# A nanobody against a lasso peptide B2 protein

A loop of the target, the lasso peptide biosynthesis B2 protein from Nonomuraea, presents a tyrosine to our nanobody: an aromatic ring to lean on and a hydroxyl to hydrogen-bond with. All structures and binding effects here are computed, not measured.

Target: MTSHMALPPLEHRLTLAHRLSAVIAHLLAAALIRLPFRLLSRVLGMVGRWCRHAATPTQARIAAEAARWAGHWMPGRAACLENAVAAMLTAAVRGRRVHVCIGARTQPYAAHAWIETTSGASGEPYHPDRPYHLLLRI

Starting nanobody: QVQLVESGGGLVQPGGSLRLSCAASGFTFEHSDMNWYRQVPGQGLEWVTSIFEVGTTLYADSVKGRFTVSRDNPKSTVSLQMNSLKPEDTGVYYCMAFSIRFDDPDHWGQGTQVTVSS

Predicted structure:
């Protein structure tokens, strides 16, 4: 279990537009992550189908960075699922489709949520030492 | 206040069966991944099985085909059916809960002893 983390260094310069949309995306994500995964999958699936284009790996990383930046400033510290959903929404407002992924590993136990492009490129700057078993891809 | 209480352990002969139960309270059970771990004498803590919020189950190779994990969300319980028990299954079995949705620590029960001996 990780405690609250300091804001990681940004790889990309975030525009004001990205920062503002990421804050709004976090507010929506905080509500959405209270839904059962079945409903969450339906809502996020519909959002993804609205997007005209698949995100590039760079666009996914920017969306993930914006979401992490915004999540750092949110009260109550955002969980990784909230950040992943917020990142997806941040990309979607620009018409760029990404997928929210949830995975787990068991030795030692860890669960994580992140975004990927349609081709599987991760929006995260770092991957864990061991791969996660994919539980859900939205 | 989060609580996980394991039950159903005991002494059983090789080839026998036991059913463990873990009763949960104090958190949103249906939004949690539920896990079984065991402390084997002379070894560290060993993962046994998981049943995730999304319904997926995973089993350690050593227990596949013999153990079945299940959950009852309305009753906030997770169960572990252990069949064809072997002496190497002896240990203290712990229930563990984790939620990806919230920045909460993992929660552990106190454990229940399972002894497989002739």
């Amino acid at each position: 279990m990780t405690s609250h983390m300091a804001l990681p260094p940004l790889e990309h310069r975030l525009t004001l537009a990205h920062r503002l949309s990421a804050v709004i995306a976090h507010l929506l994500a905080a509500a959405l992550i209270r839904l059962p995964f079945r409903l969450l999958s339906r809502v996020l699936g519909m959002v993804g189908r609205w997007c005209r284009h698949a995100a590039t790996p760079t666009q996914a990383r920017i969306a993930a960075e914006a979401a992490r930046w915004a999540g750092h400033w949110m009260p109550g510290r955002a969980a990784c699922l909230e950040n992943a959903v917020a990142a997806m929404l941040t990309a979607a407002v620009r018409g760029r489709r990404v997928h929210v992924c949830i995975g787990a590993r068991t030795q030692p136990y860890a669960a994580h949520a992140w975004i990927e492009t349609t081709s599987g490129a991760s929006g995260e700057p770092y991957h864990p030492d061991r791969p996660y078993h994919l539980l859900l891809r939205i | 206040q989060v609580q996980l209480v394991e039950s159903g352990g005991g002494l059983v002969q090789p080839g026998g069966s036991l059913r463990l139960s873990c009763a949960a309270s104090g958190f949103t059970f249906e939004h949690s991944d539920m896990n079984w771990y065991r402390q084997v004498p002379g070894q560290g803590l060993e993962w046994v099985t998981s049943i995730f919020e999304v319904g997926t189950t995973l089993y350690a190779d050593s227990v596949k085909g013999r153990f079945t994990v299940s959950r009852d969300n309305p009753k906030s319980t997770v169960s572990l059916q252990m069949n064809s028990l072997k002496p190497e299954d002896t240990g203290v079995y712990y229930c563990m809960a984790f939620s990806i949705r919230f920045d909460d620590p993992d929660h552990w029960g106190q454990g229940t002893q399972v002894t497989v001996s002739s």

Numbering runs sequentially along each chain, without an antibody scheme. That tyrosine is target Y109, initially met by binder D33, N35, M96 and F98. Changes always refer to the binder, and each mutant is built on and compared with the reference, the best design so far.

## The binding loops around Y109 and F37

The first mutant, E53I/F102Y/D103N, is classified by prediction as strongly affinity-reducing. In CDR2, I53 meets target F37 as the glutamate did, while the two CDR3 positions remain peripheral. Binder R101 loses contact with F37, but so small a difference hardly explains the drop.

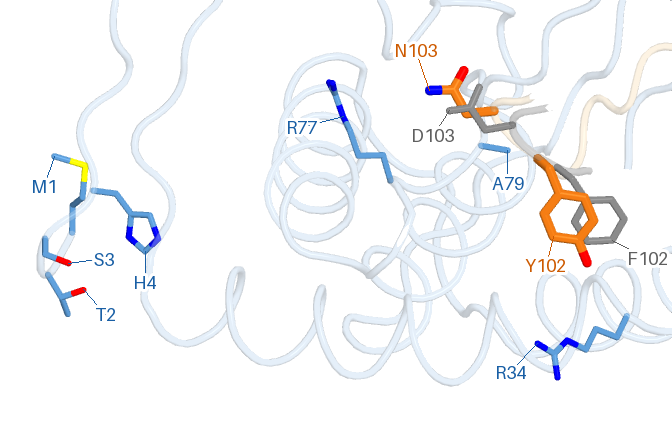
D103N and F102Y near target R34, R77 and A79, with old side chains gray, new ones orange and target residues blue. Only one of the repeated predictions is pictured each time, with dashes for its possible hydrogen bonds; the text goes by what most predictions agree on, which may be fewer bonds.

The N35L/F98A/R101K variant loses much of its predicted affinity and has no reliable pose. N35 in CDR1 and F98 in CDR3 both flank target Y109 in the reference. R101 hydrogen-bonds to the backbone of target I33 and L35, an arrangement that lysine's single amino group may not reproduce.

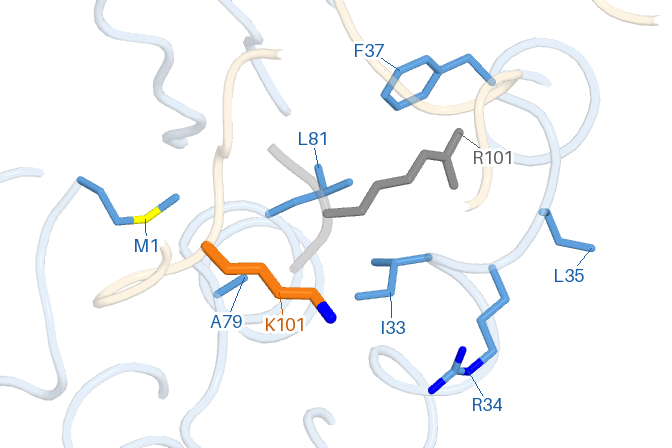
R101K overlaid on the reference pose, near target I33, L35 and F37.

The modelled affinity of F52L/V54Q/D106N comes out about even. L52 trades target A104 for Y109, Q54 still meets F37, and position 106 stays off the interface. Binder D33 and S50 gain packing with Y109, perhaps offsetting a lost framework hydrogen bond from Y37 and lost contacts from T56 and L58.

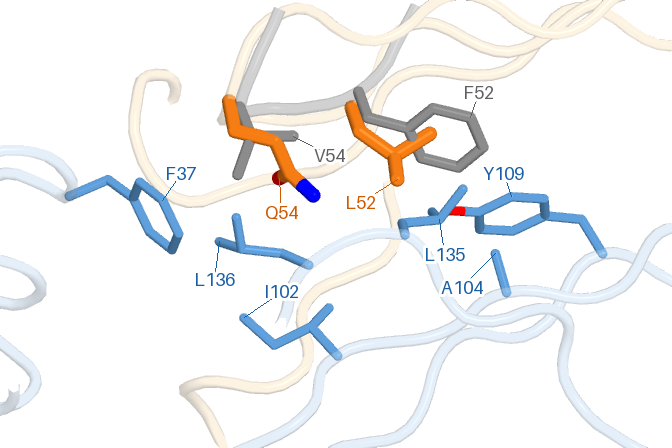
F52L and V54Q with target F37, A104, Y109 and L135.

For F98S/D103N/D104P, all in CDR3, the predicted consequence for complex formation is a loss. The pose shifts: S98 meets target T58 instead of Y109 and A111, and positions 103 and 104 make no lasting contact. Framework Y37 and W47 lose their respective holds on target T106 and Q107.

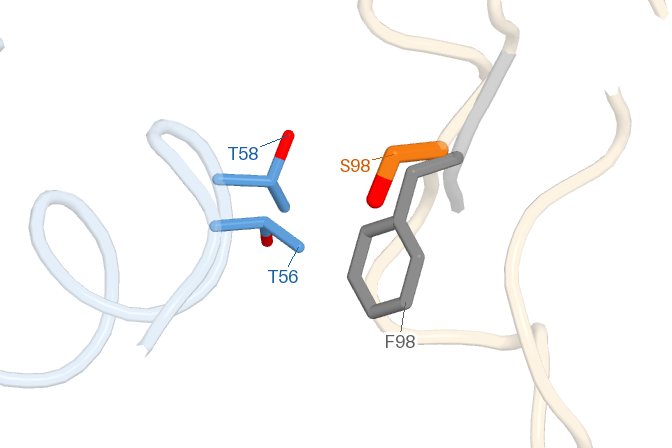
F98S near target T56 and T58, with the old binder overlaid on the new pose.

Checked in silico, E53V/L58A/I100P looks like a major downgrade, with no dependable placement. The original residues touch target F37, H133 and, for I100, C80 and the A111–A113 strand. Proline removes a backbone NH and constrains CDR3, which may spoil that last fit.

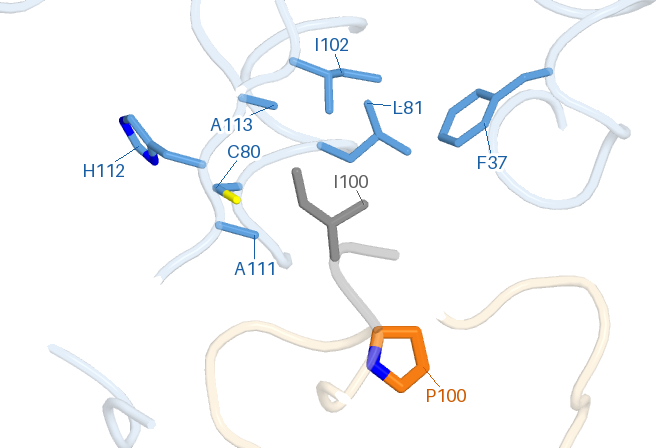
I100P overlaid on the reference pose, near target C80, L81 and A111–A113.

Mutant H31E/N35W/F102D falls in the sharply affinity-reducing class by prediction, and its pose is uncertain. H31 and F102 only graze target R34, and acids there bring no evident rescue. Tryptophan may be too bulky for the place N35 occupies beside target Y109.

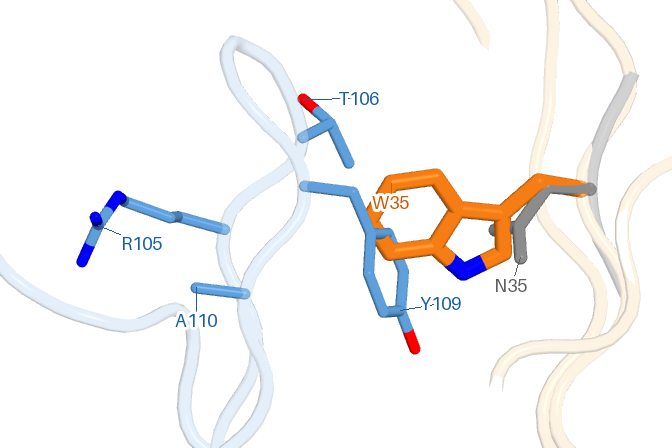
N35W overlaid on the reference pose, near target T106, Y109 and A110.

The F52Y/E53Q/F98K variant is expected to lose affinity heavily and yields no trustworthy complex. It alters the partners of target A104, L135, F37 and Y109 at once. A hydroxyl at 52 and a charge at 98 could both be costly against largely nonpolar surfaces.

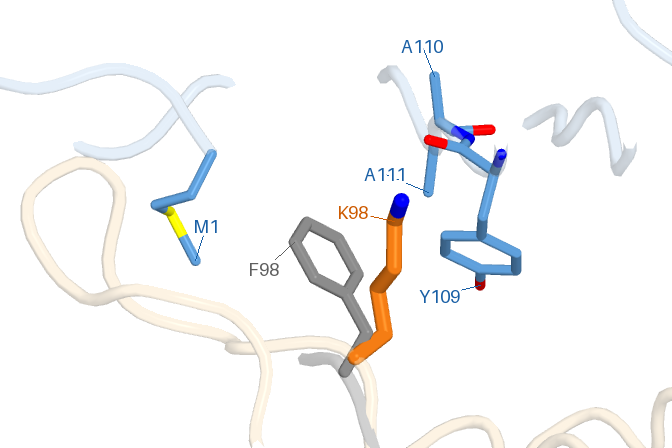
F98K overlaid on the reference pose, near target Y109, A110 and A111.

The computed affinity of N35V/F98M/P105L comes out far behind, with no settled pose. Two neighbours of target Y109 change, losing an amide and a ring. P105 has no stable target contact, but might help shape CDR3.

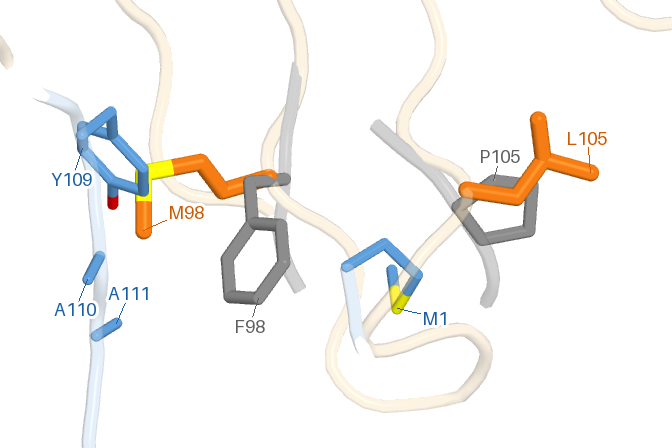
F98M and P105L overlaid on the reference pose, with target Y109, A110 and A111.

N35W/T56I/R101Y brings a large predicted loss in binding, and the binder cannot be placed reliably. T56 normally touches target L135. Tryptophan may again crowd Y109, while tyrosine cannot copy arginine's multiple hydrogen bonds to the target backbone.

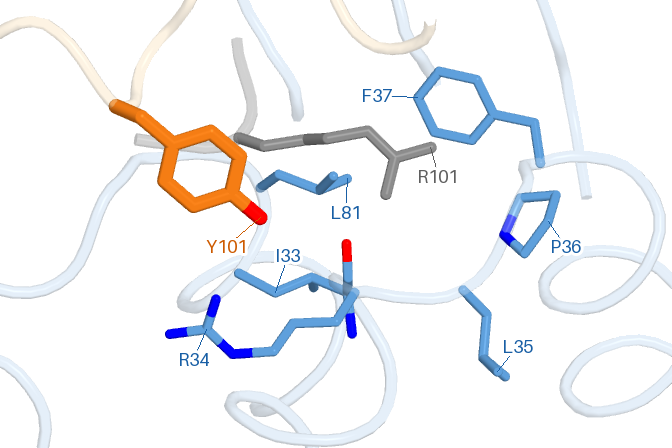
R101Y overlaid on the reference pose, near target I33, L35 and F37.

## CDR2 and the surface around L135

In silico, F52W/E53L/P105R looks like a steep downgrade, with an unresolved binding mode. F52 lies against target A104 and L135, where an indole may not fit. Leucine at 53 would seem to suit target F37, yet does not rescue this combination.

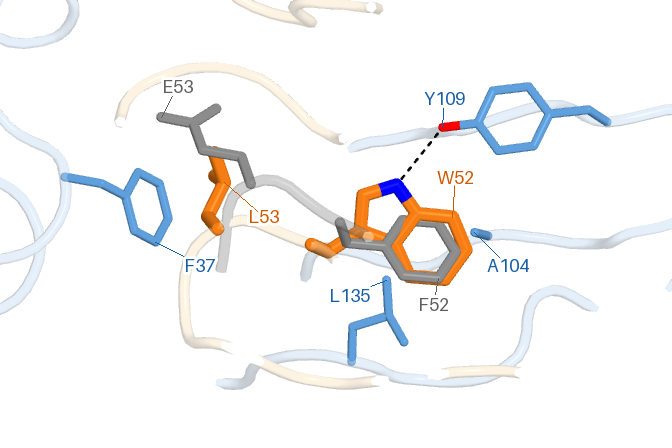
F52W and E53L with target F37, A104, Y109 and L135.

Mutant N35F/L58I/I100N is predicted to be strongly affinity-reducing and lacks a credible pose. It puts bulk beside target Y109 and reshapes the side chain facing H133. It also brings a polar amide to the site by target C80 and A111, which probably prefers a hydrocarbon.

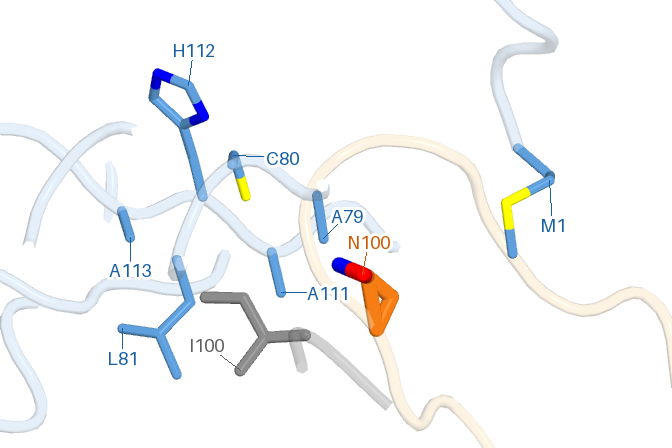
I100N overlaid on the reference pose, near target C80, L81 and A111.

The E53L/V54M/T56F variant loses substantial modelled affinity, and no firm pose emerges. The original residues contact target F37 (53 and 54) and L135 (56). Simply making this stretch more hydrophobic appears insufficient.

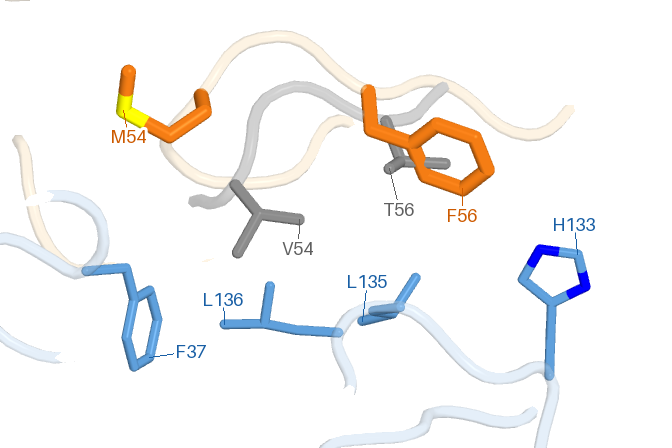
V54M and T56F overlaid on the reference pose, near target F37, L135 and L136.

The predicted affinity of F52I/L58N/D104T comes out far behind, with its placement in doubt. Isoleucine branches close to the backbone, which may fit poorly by target A104 and L135. Asparagine replaces a hydrophobic contact with H133, while D104 has no steady contact to lose.

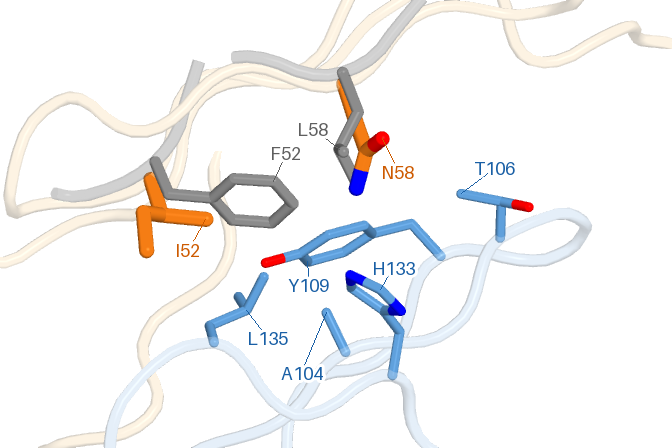
F52I and L58N with target A104, Y109, H133 and L135.

For F52L/V54F/F102Y, the computed consequence for binding is a large gain. Where V54 touches only target F37, F54 also reaches I102, L135 and L136. L52 again meets Y109 and L135, and binder Y102 stays peripheral. Binder H31 gains packing with target R34, and D33 and S50 with Y109, although the Y37 hydrogen bond and the packing of E53 and T56 are lost.

F52L and F102Y have each appeared without a gain, so the ring filling a hydrophobic pocket is the likeliest cause, though it is not tested alone. All three changes enter the reference.

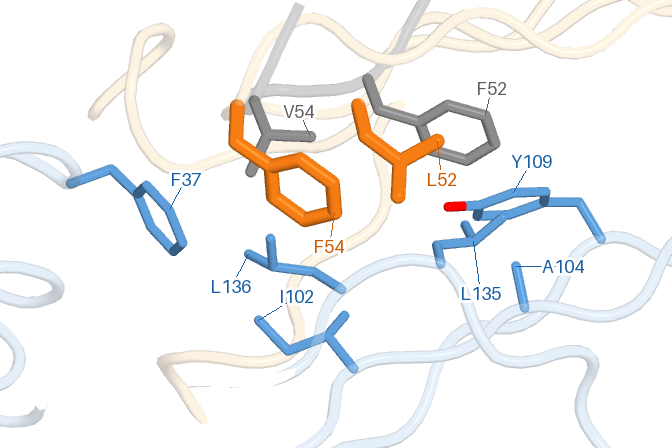
V54F and F52L with target F37, I102, Y109, L135 and L136.

## CDR3 and the rim at G76–A79

Checked in silico, S32Y/S99T/D103P looks like an upgrade. Positions 32 and 99 make no lasting target contact before or after, and P103 merely brushes target G76, R77 and A79, where D103 rests on R77. The benefit may come through loop shape: binder H31 gains a hydrogen bond to the R34 backbone, E53 regains F37 and I100 contacts H112. These three changes are carried forward too.

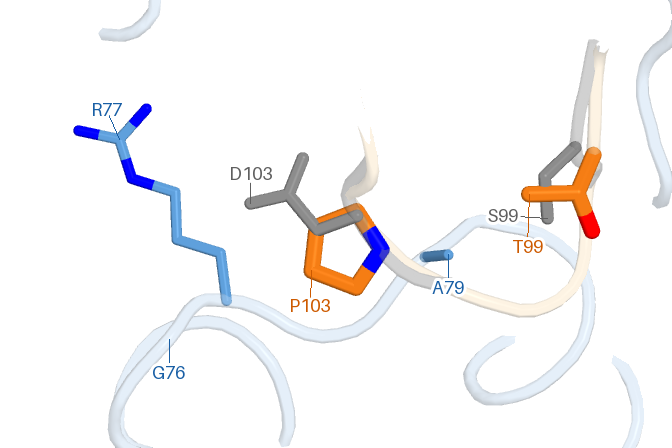
D103P and S99T with target G76, R77 and A79.

Mutant F54L/F98L/P103Y is classified by prediction as severely affinity-reducing. L54 keeps target F37 and L136 but loses I102 and L135, while L98 keeps only Y109, dropping A110 and A111. Y103 settles against R77. The less completely filled pocket at 54 plausibly contributes.

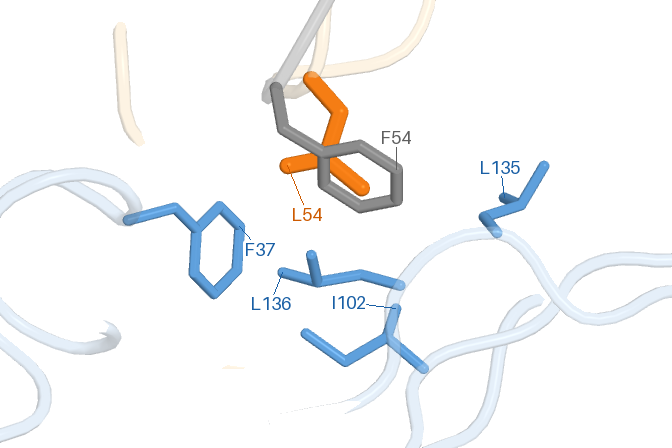
F54L with target F37, I102, L135 and L136.

The T56V/F98S/P103N variant roughly keeps its predicted affinity, so the reference stands. S98 scarcely reaches target Y109, and binder I100 loses H112. However, V56 sits more firmly on L135 than threonine, and N103 hydrogen-bonds to the G76 backbone. These may compensate; at least in this setting, the ring at 98 is dispensable.

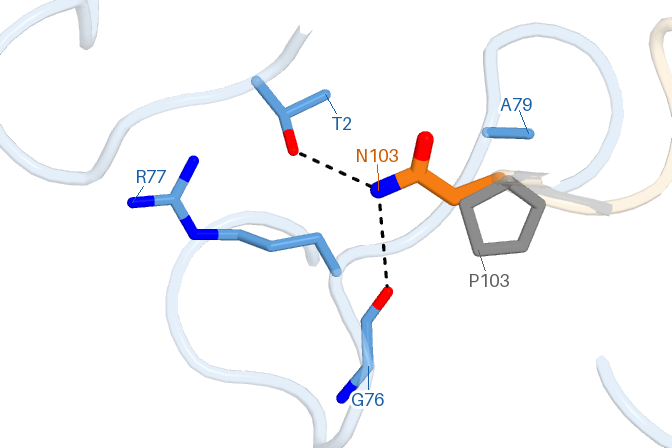
P103N with target G76, R77 and A79.

The computed affinity of D33M/L58I/R101L comes out far behind, without a convincing pose. L58 has only glancing contacts here. Methionine and leucine cannot replace the hydrogen bonds from D33 to target Y109 and from R101 to the I33 and L35 backbone, a likely reason for the loss.

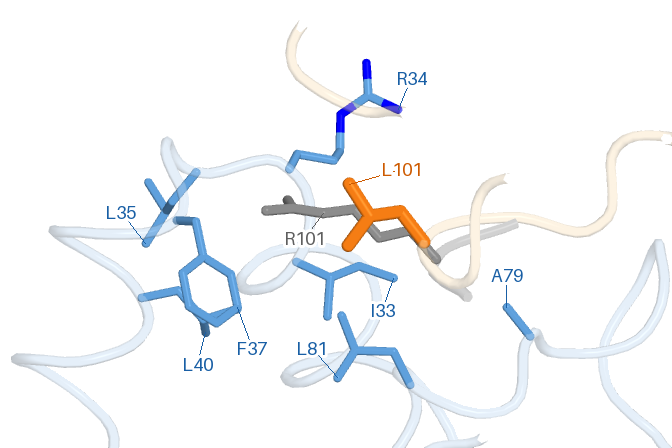
R101L with target I33, L35, F37 and L81.

## The whole interface

The best design carries S32Y, F52L, V54F, S99T, F102Y and D103P. It has a confidently modelled interface and is predicted to bind far better than the start.

Final nanobody: QVQLVESGGGLVQPGGSLRLSCAASGFTFEHYDMNWYRQVPGQGLEWVTSILEFGTTLYADSVKGRFTVSRDNPKSTVSLQMNSLKPEDTGVYYCMAFTIRYPDPDHWGQGTQVTVSS

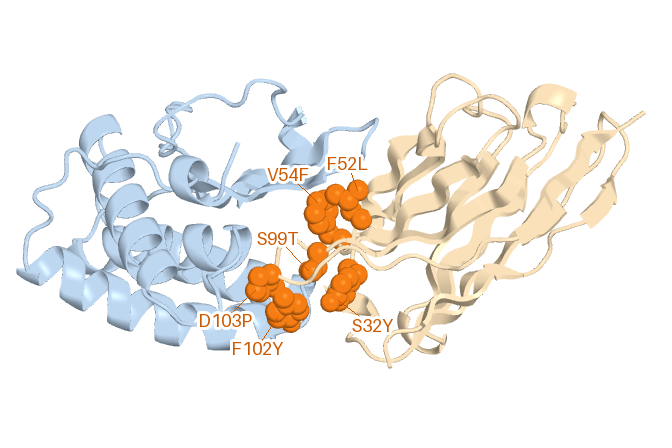
The final complex, target pale blue and binder pale orange, with side chains that differ from the start as orange spheres.

Because changes come in threes, positional preferences are inferences. The predictions favor phenylalanine at binder 54, filling the pocket of target F37, I102, L135 and L136, with leucine at 52 bridging L135 and Y109. Around target Y109, they favor a hydrogen-bonding aspartate at 33 and small polar residues at 35 and 50. Phenylalanine at 98 adds packing but can be traded away.

In CDR3, they favor isoleucine at 100 against target C80, L81 and A111, with its backbone hydrogen-bonded to L81, and arginine at 101 for the backbone of I33 and L35. The rim at 103 accepts proline or asparagine.

Avoid large or hydrophobic residues at 35, proline or a polar amide at 100, and replacing E53 or R101: every mutant with such a change is predicted to bind far worse.